User: The target is acyl carrier protein from Mycobacteriales: MSDHISDALNSILEEDLDLSLADVTRSSLLIEDLGVDSVAFAIGVVAIEERLGVKLTEREMSQAASVGDLEDLIRSKVGS

The starting binder is an antibody Fv: VH: QITLKESGPTLVKPTQTLTLTCTVSGFSLATAHVHWIRQPPGKALEWLGVIALGGSTKYNAAFMSRLTITKDNSKNQVVLTMNNMDPVDTATYYCARLSDDEVPKMYWGQGTLVTVSS VL: DIQMTQSPSSLSASVGDRVTITCKASQDVVNLLAWYQQKPGKAPKLLIYDASNRFTGVPDRFSGSGYGTDFTFTISSLQPEDIATYFCQQDFTASLTFGQGTKLEIK

Predicted starting complex, target first:
Amino acid sequence: MSDHISDALNSILEEDLDLSLADVTRSSLLIEDLGVDSVAFAIGVVAIEERLGVKLTEREMSQAASVGDLEDLIRSKVGS
Amino acid sequence: QITLKESGPTLVKPTQTLTLTCTVSGFSLATAHVHWIRQPPGKALEWLGVIALGGSTKYNAAFMSRLTITKDNSKNQVVLTMNNMDPVDTATYYCARLSDDEVPKMYWGQGTLVTVSS
Amino acid sequence: DIQMTQSPSSLSASVGDRVTITCKASQDVVNLLAWYQQKPGKAPKLLIYDASNRFTGVPDRFSGSGYGTDFTFTISSLQPEDIATYFCQQDFTASLTFGQGTKLEIK
Repeated sequence: MSDHISDALNSILEEDLDLSLADVTRSSLLIEDLGVDSVAFAIGVVAIEERLGVKLTEREMSQAASVGDLEDLIRSKVGS
Repeated sequence: QITLKESGPTLVKPTQTLTLTCTVSGFSLATAHVHWIRQPPGKALEWLGVIALGGSTKYNAAFMSRLTITKDNSKNQVVLTMNNMDPVDTATYYCARLSDDEVPKMYWGQGTLVTVSS
Repeated sequence: DIQMTQSPSSLSASVGDRVTITCKASQDVVNLLAWYQQKPGKAPKLLIYDASNRFTGVPDRFSGSGYGTDFTFTISSLQPEDIATYFCQQDFTASLTFGQGTKLEIK
């Protein structure tokens, strides 16, 4: 079941970072598969805080590795 | 506080499989990545791989055919498995965690020297 | 993967000398680069993080600078206890990579 966090993250990736989500799965790598760079990570950090209320460092986001890992990181911060 | 400790065999014969366990305390494996890093005697550190908080893994391309990293969050354990060991794999093996706060301090285990010889 | 190329590989200097070590990343790592000191038989010790920030308790003679791909580490006045291997590490990606190290000796 898709939920608020998954939907918001997909919106951030597609709308704020200008990424194509066709064929994207939880295992898709942010840098290697989706081409996220340092500018996009900085934008993503801001968008995640604004839309989901979760404060990430640029390092935390760039080190998440996959889309699924980033989602899990966000959930861990919401639940804490 | 945050600690990591490697355990496992210190002597392995060529072609055998190495299994090392990293036991952590002071944090949850569900909230942090854990890395495996090795250092051959007198040589540079080599990053082997990482297991992410959600359980996904990424490996150094030079080693990926021989490496598996797994974890059990309930046991606070991260396990490195490295197949087909060779004398060139003799090294001190570390598990490590990078802090996710403003200061990105690397928390290193004590390291365990693994010797690969007949 | 991001390669870290460190120079020089070894260095011999006198007490009181200024020592400079460089590190070059194969890709932009912004300022997410750390410098470590490692003495034989011990785990590495953090000196500098985010290219230029001194870690707590690290003496003022240690400093770092740089952004993007080119980074510099300096010991302003070498002390006898500074004999060690020094290396850089990028932490921009989860695939952490290290410079090959600089062995520092006192003449």

Where do they meet?

Expert: At a mostly helical, largely acidic site. The structures and binding outcomes here are all computed predictions, with nothing measured. HC and LC mark the binder's heavy and light chains, each numbered sequentially.

Target Arg59 forms salt bridges with LC Asp50 and LC Asp91 and lies against LC Leu32 and HC Pro104. LC Phe92 covers target Phe41 and Ser62, while both chains touch target Gln63. HC Leu53 rests on target Asp72 and Leu73, HC Ser56 hydrogen-bonds to target Asp69, and HC Lys58 pairs with target Glu32.

User: What does LC L32E do?

Expert: It scores below the starting design, which stays the incumbent. Leucine lies against target Arg59, whereas the glutamate mutant cannot be placed reliably. Its contacts are therefore unknown, but adding an acid near an arginine is no guarantee of a gain.

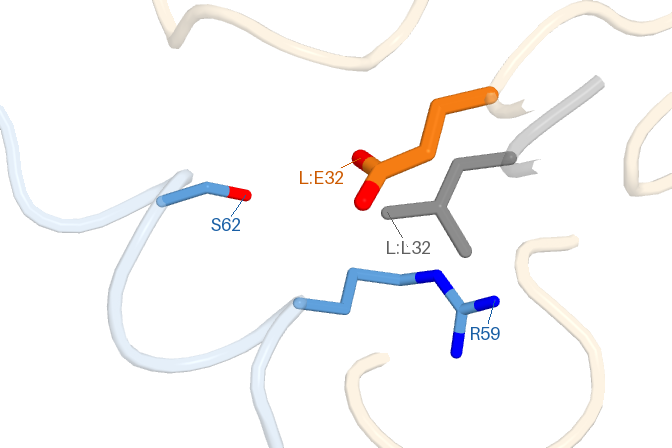
LC L32E near target Arg59 and Ser62, with the old side chain gray, the new one orange and target residues blue. Dashes in these pictures mark polar contacts in a single prediction; some don't hold up in repeat predictions, and the text doesn't count them.

User: And HC P104D?

Expert: Predicted binding is greatly reduced. Proline also sits against target Arg59, and no dependable arrangement emerges with aspartate. The ring may supply both a nonpolar surface and a restraint on the shape of CDR-H3.

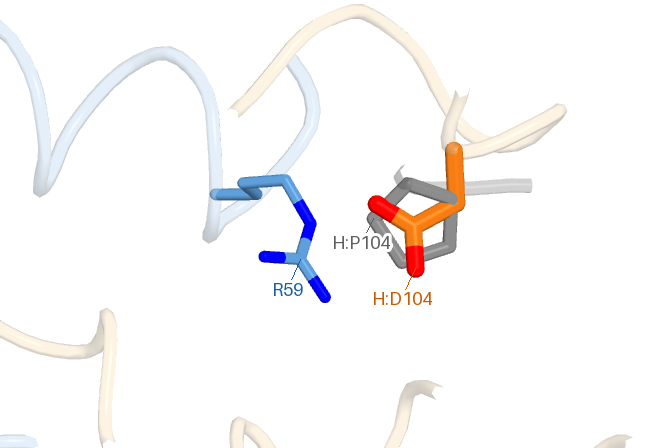
HC P104D beside target Arg59.

User: How does LC L32H fare?

Expert: Predicted binding is essentially unchanged, so leucine stays. Histidine preserves the packing against target Arg59 and adds a hydrogen bond to it. Considering glutamate too, this position seems to want a largely uncharged surface beside the arginine.

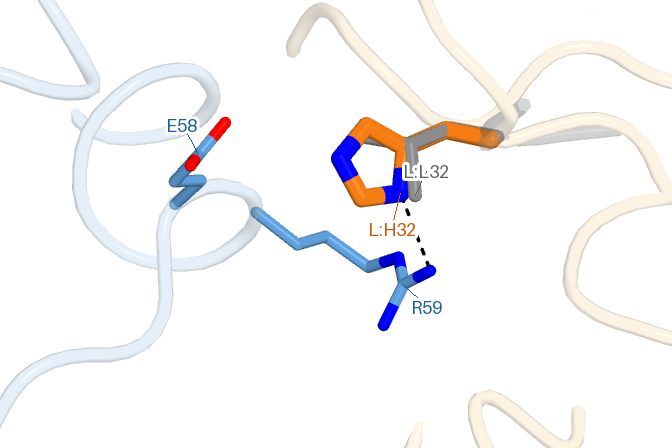
LC L32H with target Glu58 and Arg59.

User: What about LC F92H?

Expert: Predicted affinity falls. Phenylalanine contacts target Phe41 and Ser62, and its backbone hydrogen-bonds to that serine. The mutant's placement is uncertain, but a smaller, more polar ring plausibly suits this patch less well.

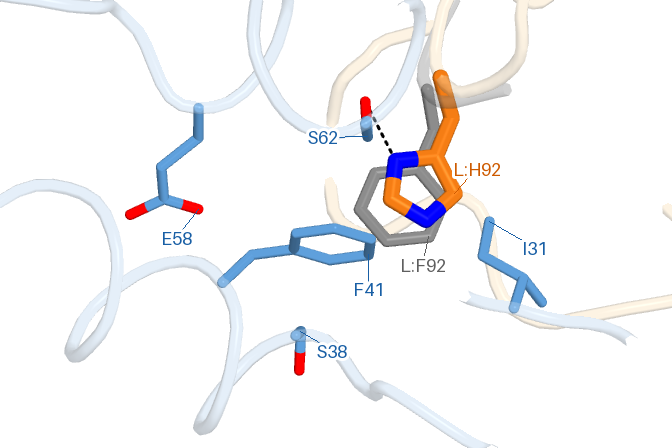
LC F92H among target Ile31, Ser38, Phe41 and Ser62.

User: What happens with HC K58R?

Expert: This mutant scores above the incumbent and replaces it. Both lysine and arginine form a salt bridge with target Glu32, so the contacts alone don't explain the gain. Arginine's longer reach and broad charged group may allow better pairing geometry.

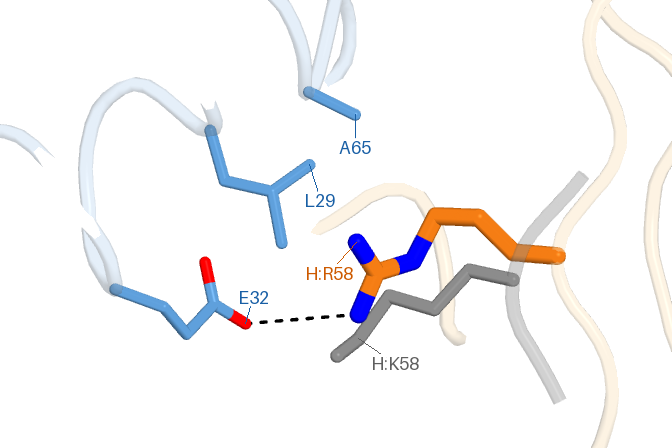
HC K58R with target Leu29, Glu32 and Ala65.

User: With HC Arg58 in place, what does HC S56T do?

Expert: It reduces predicted binding. Threonine keeps the hydrogen bond to target Asp69 and adds one to target Ser66. Elsewhere, LC Phe92 gains contact with target Ser38 and loses it with target Ile31. The branched side chain may shift how the antibody sits.

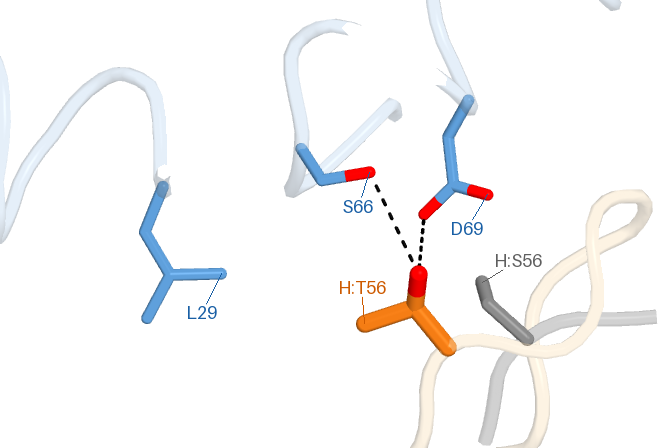
HC S56T near target Leu29, Ser66 and Asp69.

User: And HC A52F?

Expert: Predicted affinity rises sharply, making HC K58R + A52F the incumbent. Alanine only grazes target Asp69, while phenylalanine lies against both target Ala65 and Asp69. Neighbouring HC Leu53 also reaches target Ser76, although LC Phe92 loses contact with target Ile31. The ring probably fills space that alanine leaves empty.

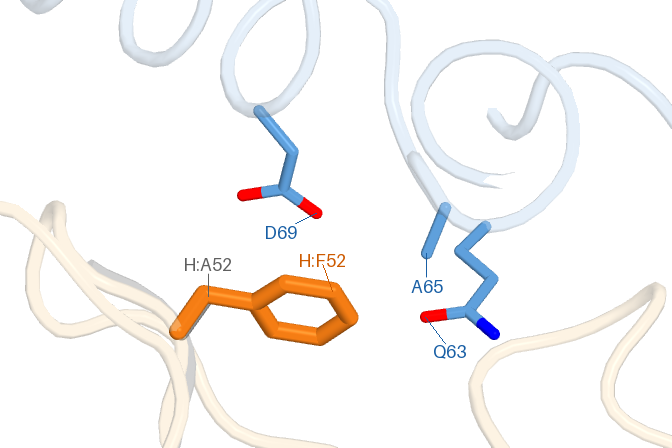
HC A52F with target Gln63, Ala65 and Asp69.

User: How does HC S56D compare with that incumbent?

Expert: It scores about level and is not kept. Serine's hydrogen bond to target Asp69 gives way to packing that brings like charges together, and HC Arg58 loses its salt bridge to target Glu32. These contacts don't explain why the edit is tolerated.

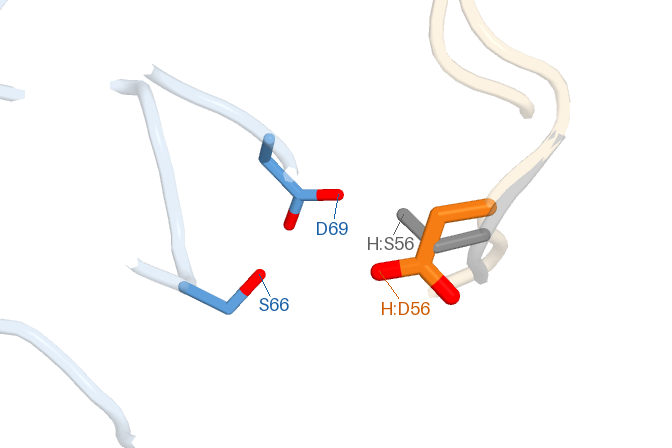
HC S56D beside target Ser66 and Asp69.

User: What about HC S99D?

Expert: Predicted binding is about the same, and serine stays. Neither residue touches the target consistently. Elsewhere, HC Arg58 gains contact with target Leu29, and HC Asp100 with target Glu60, without evident benefit.

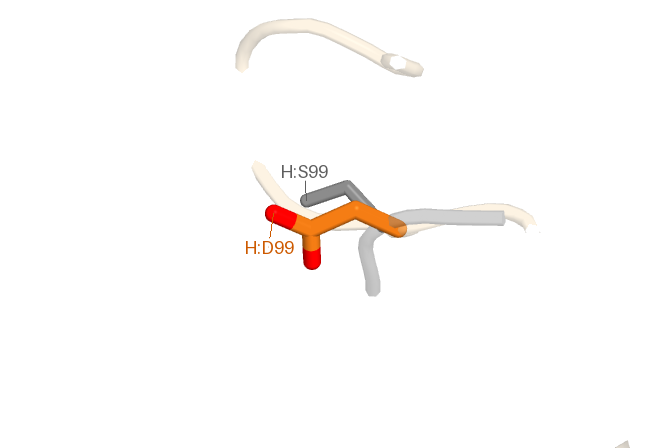
HC S99D, with no target residue close enough to be drawn.

User: How does LC F92W do?

Expert: It scores below the incumbent. Tryptophan retains the contacts with target Phe41 and Ser62, including the backbone hydrogen bond, and extends to target Ile31 and Ser38. The larger ring may fit awkwardly despite touching more.

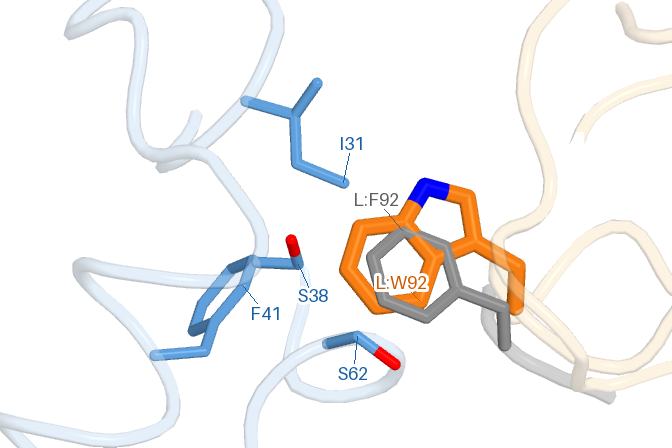
LC F92W among target Ile31, Ser38, Phe41 and Ser62.

User: And HC S56A?

Expert: Predicted affinity falls steeply. Alanine loses the hydrogen bond to target Asp69 and hardly reaches that residue. Since the edit removes only a hydroxyl, that polar group appears important here.

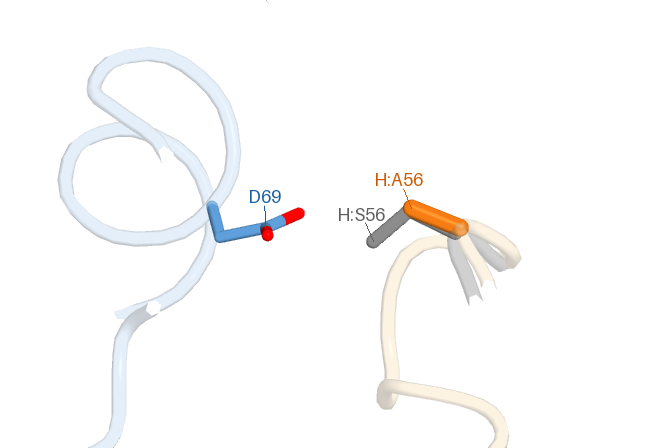
HC S56A beside target Asp69.

User: What does LC F92S do?

Expert: Predicted binding is reduced. The backbone hydrogen bond to target Ser62 survives, but packing against target Phe41 and Ser62 disappears. Together with histidine and tryptophan, this suggests a preference for a nonpolar ring of phenylalanine's size.

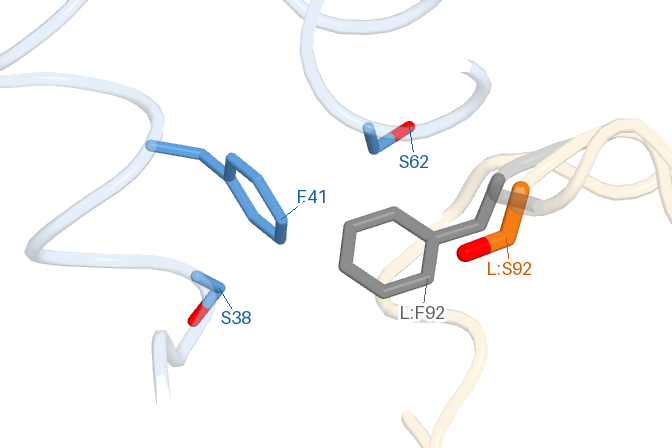
LC F92S with target Ser38, Phe41 and Ser62.

User: What happens with LC D28L?

Expert: Predicted affinity holds roughly steady, so the incumbent stands. Aspartate and leucine each merely brush target Ser38. The position is probably too peripheral for this change in chemistry to matter.

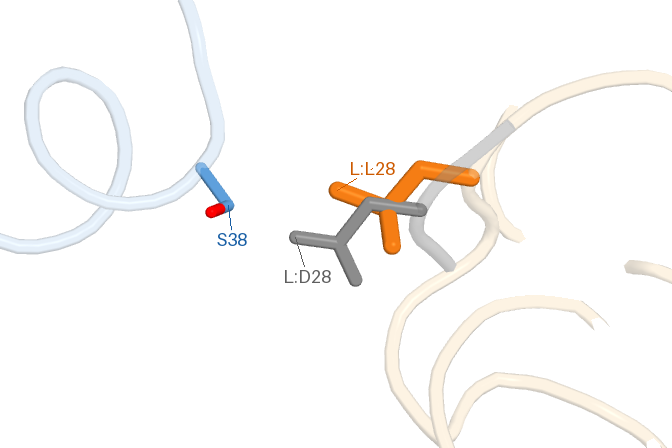
LC D28L near target Ser38.

User: How about LC D50Y?

Expert: The mutant scores below the incumbent. Aspartate's salt bridge to target Arg59 becomes a glancing contact, and LC Asp91 loses its own bridge to that arginine. HC Ser99 gains a backbone hydrogen bond to target Arg59 and HC Arg58 meets target Leu29, but these apparently cannot replace the charge pairing.

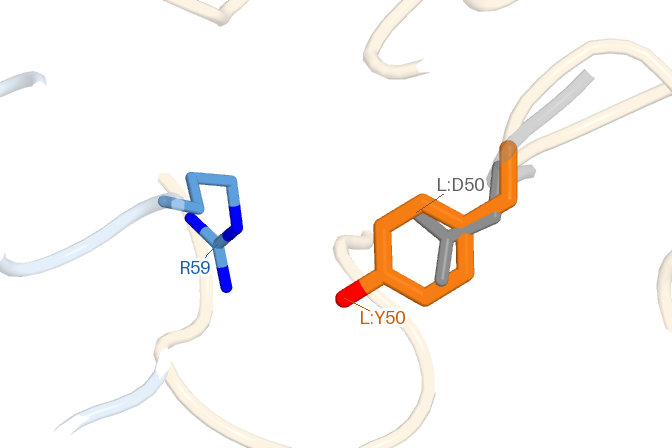
LC D50Y beside target Arg59.

User: And HC S56R?

Expert: It scores far below the incumbent. In place of serine's hydrogen bond, arginine forms a salt bridge with target Asp69, lies against it and hydrogen-bonds to target Ser66. Those attractive contacts don't account for the loss. Across all the edits here, a small, unbranched polar side chain seems to matter more than complementary charge.

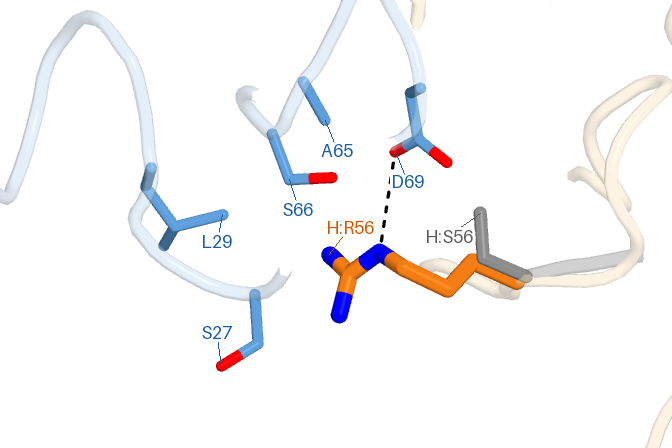
HC S56R near target Leu29, Ala65, Ser66 and Asp69.

User: What does LC T93L do?

Expert: Predicted binding is strongly reduced. Threonine skims target Ile31, Ser62 and Gln63, whereas leucine presses against target Ile31 and Phe41. HC His33 gains a hydrogen bond to the backbone of target Gln63, but HC Phe52 loses its packing with target Asp69, as does HC Leu53 with target Asp72 and Leu73. The added bulk may tilt the target away from CDR-H2.

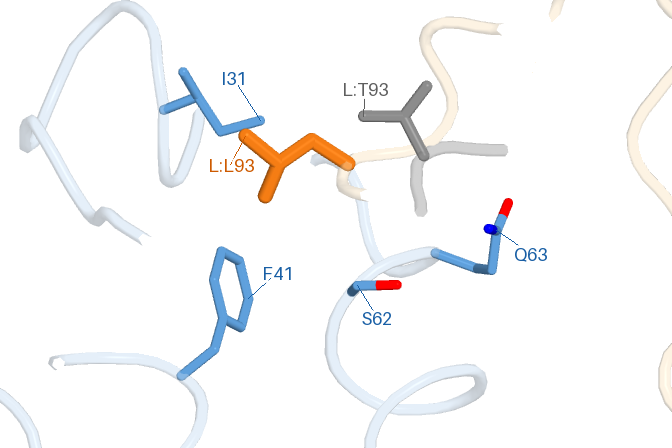
LC T93L among target Ile31, Phe41, Ser62 and Gln63.

User: Which design comes out best overall?

Expert: HC K58R + A52F, which scores far above the start and has a confidently predicted interface. Its sequence is: VH: QITLKESGPTLVKPTQTLTLTCTVSGFSLATAHVHWIRQPPGKALEWLGVIFLGGSTRYNAAFMSRLTITKDNSKNQVVLTMNNMDPVDTATYYCARLSDDEVPKMYWGQGTLVTVSS VL: DIQMTQSPSSLSASVGDRVTITCKASQDVVNLLAWYQQKPGKAPKLLIYDASNRFTGVPDRFSGSGYGTDFTFTISSLQPEDIATYFCQQDFTASLTFGQGTKLEIK

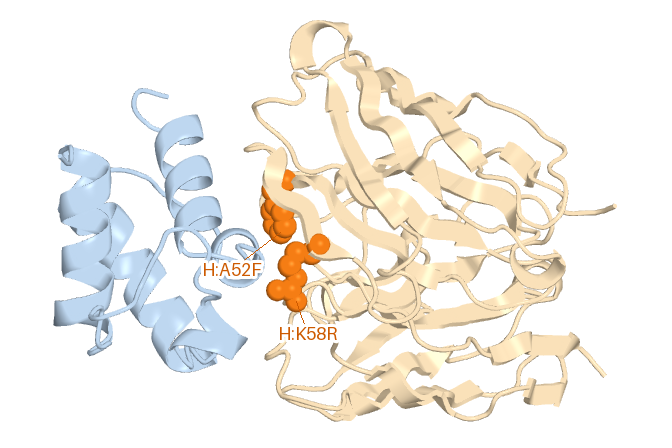
The final complex, with the target pale blue, the binder pale orange and the side chains of HC K58R + A52F as orange spheres.

User: So what does this target want from a binder?

Expert: The predictions favor a closely fitted CDR-H2. That means an aromatic HC Phe52 against target Ala65 and Asp69, a nonpolar HC Leu53 along target Asp72, Leu73 and Ser76, a small polar HC Ser56 at target Asp69, and a positive HC Arg58 at target Glu32.

They also favor surrounding target Arg59 with the acids LC Asp50 and Asp91 and the uncharged surfaces of HC Pro104 and LC Leu32, where histidine is tolerated. LC Phe92 suits target Phe41 and Ser62, with compact LC Thr93 beside it and LC Ala94 against target Gln63. The roles of HC Leu53, LC Asp91 and LC Ala94 rest on modelled contacts alone.

The predictions weigh against acids at LC 32 or HC 104, losing the charge at LC 50, changing the ring at LC 92 and adding bulk at LC 93. At HC 56, they disfavor side chains that are branched, long or nonpolar.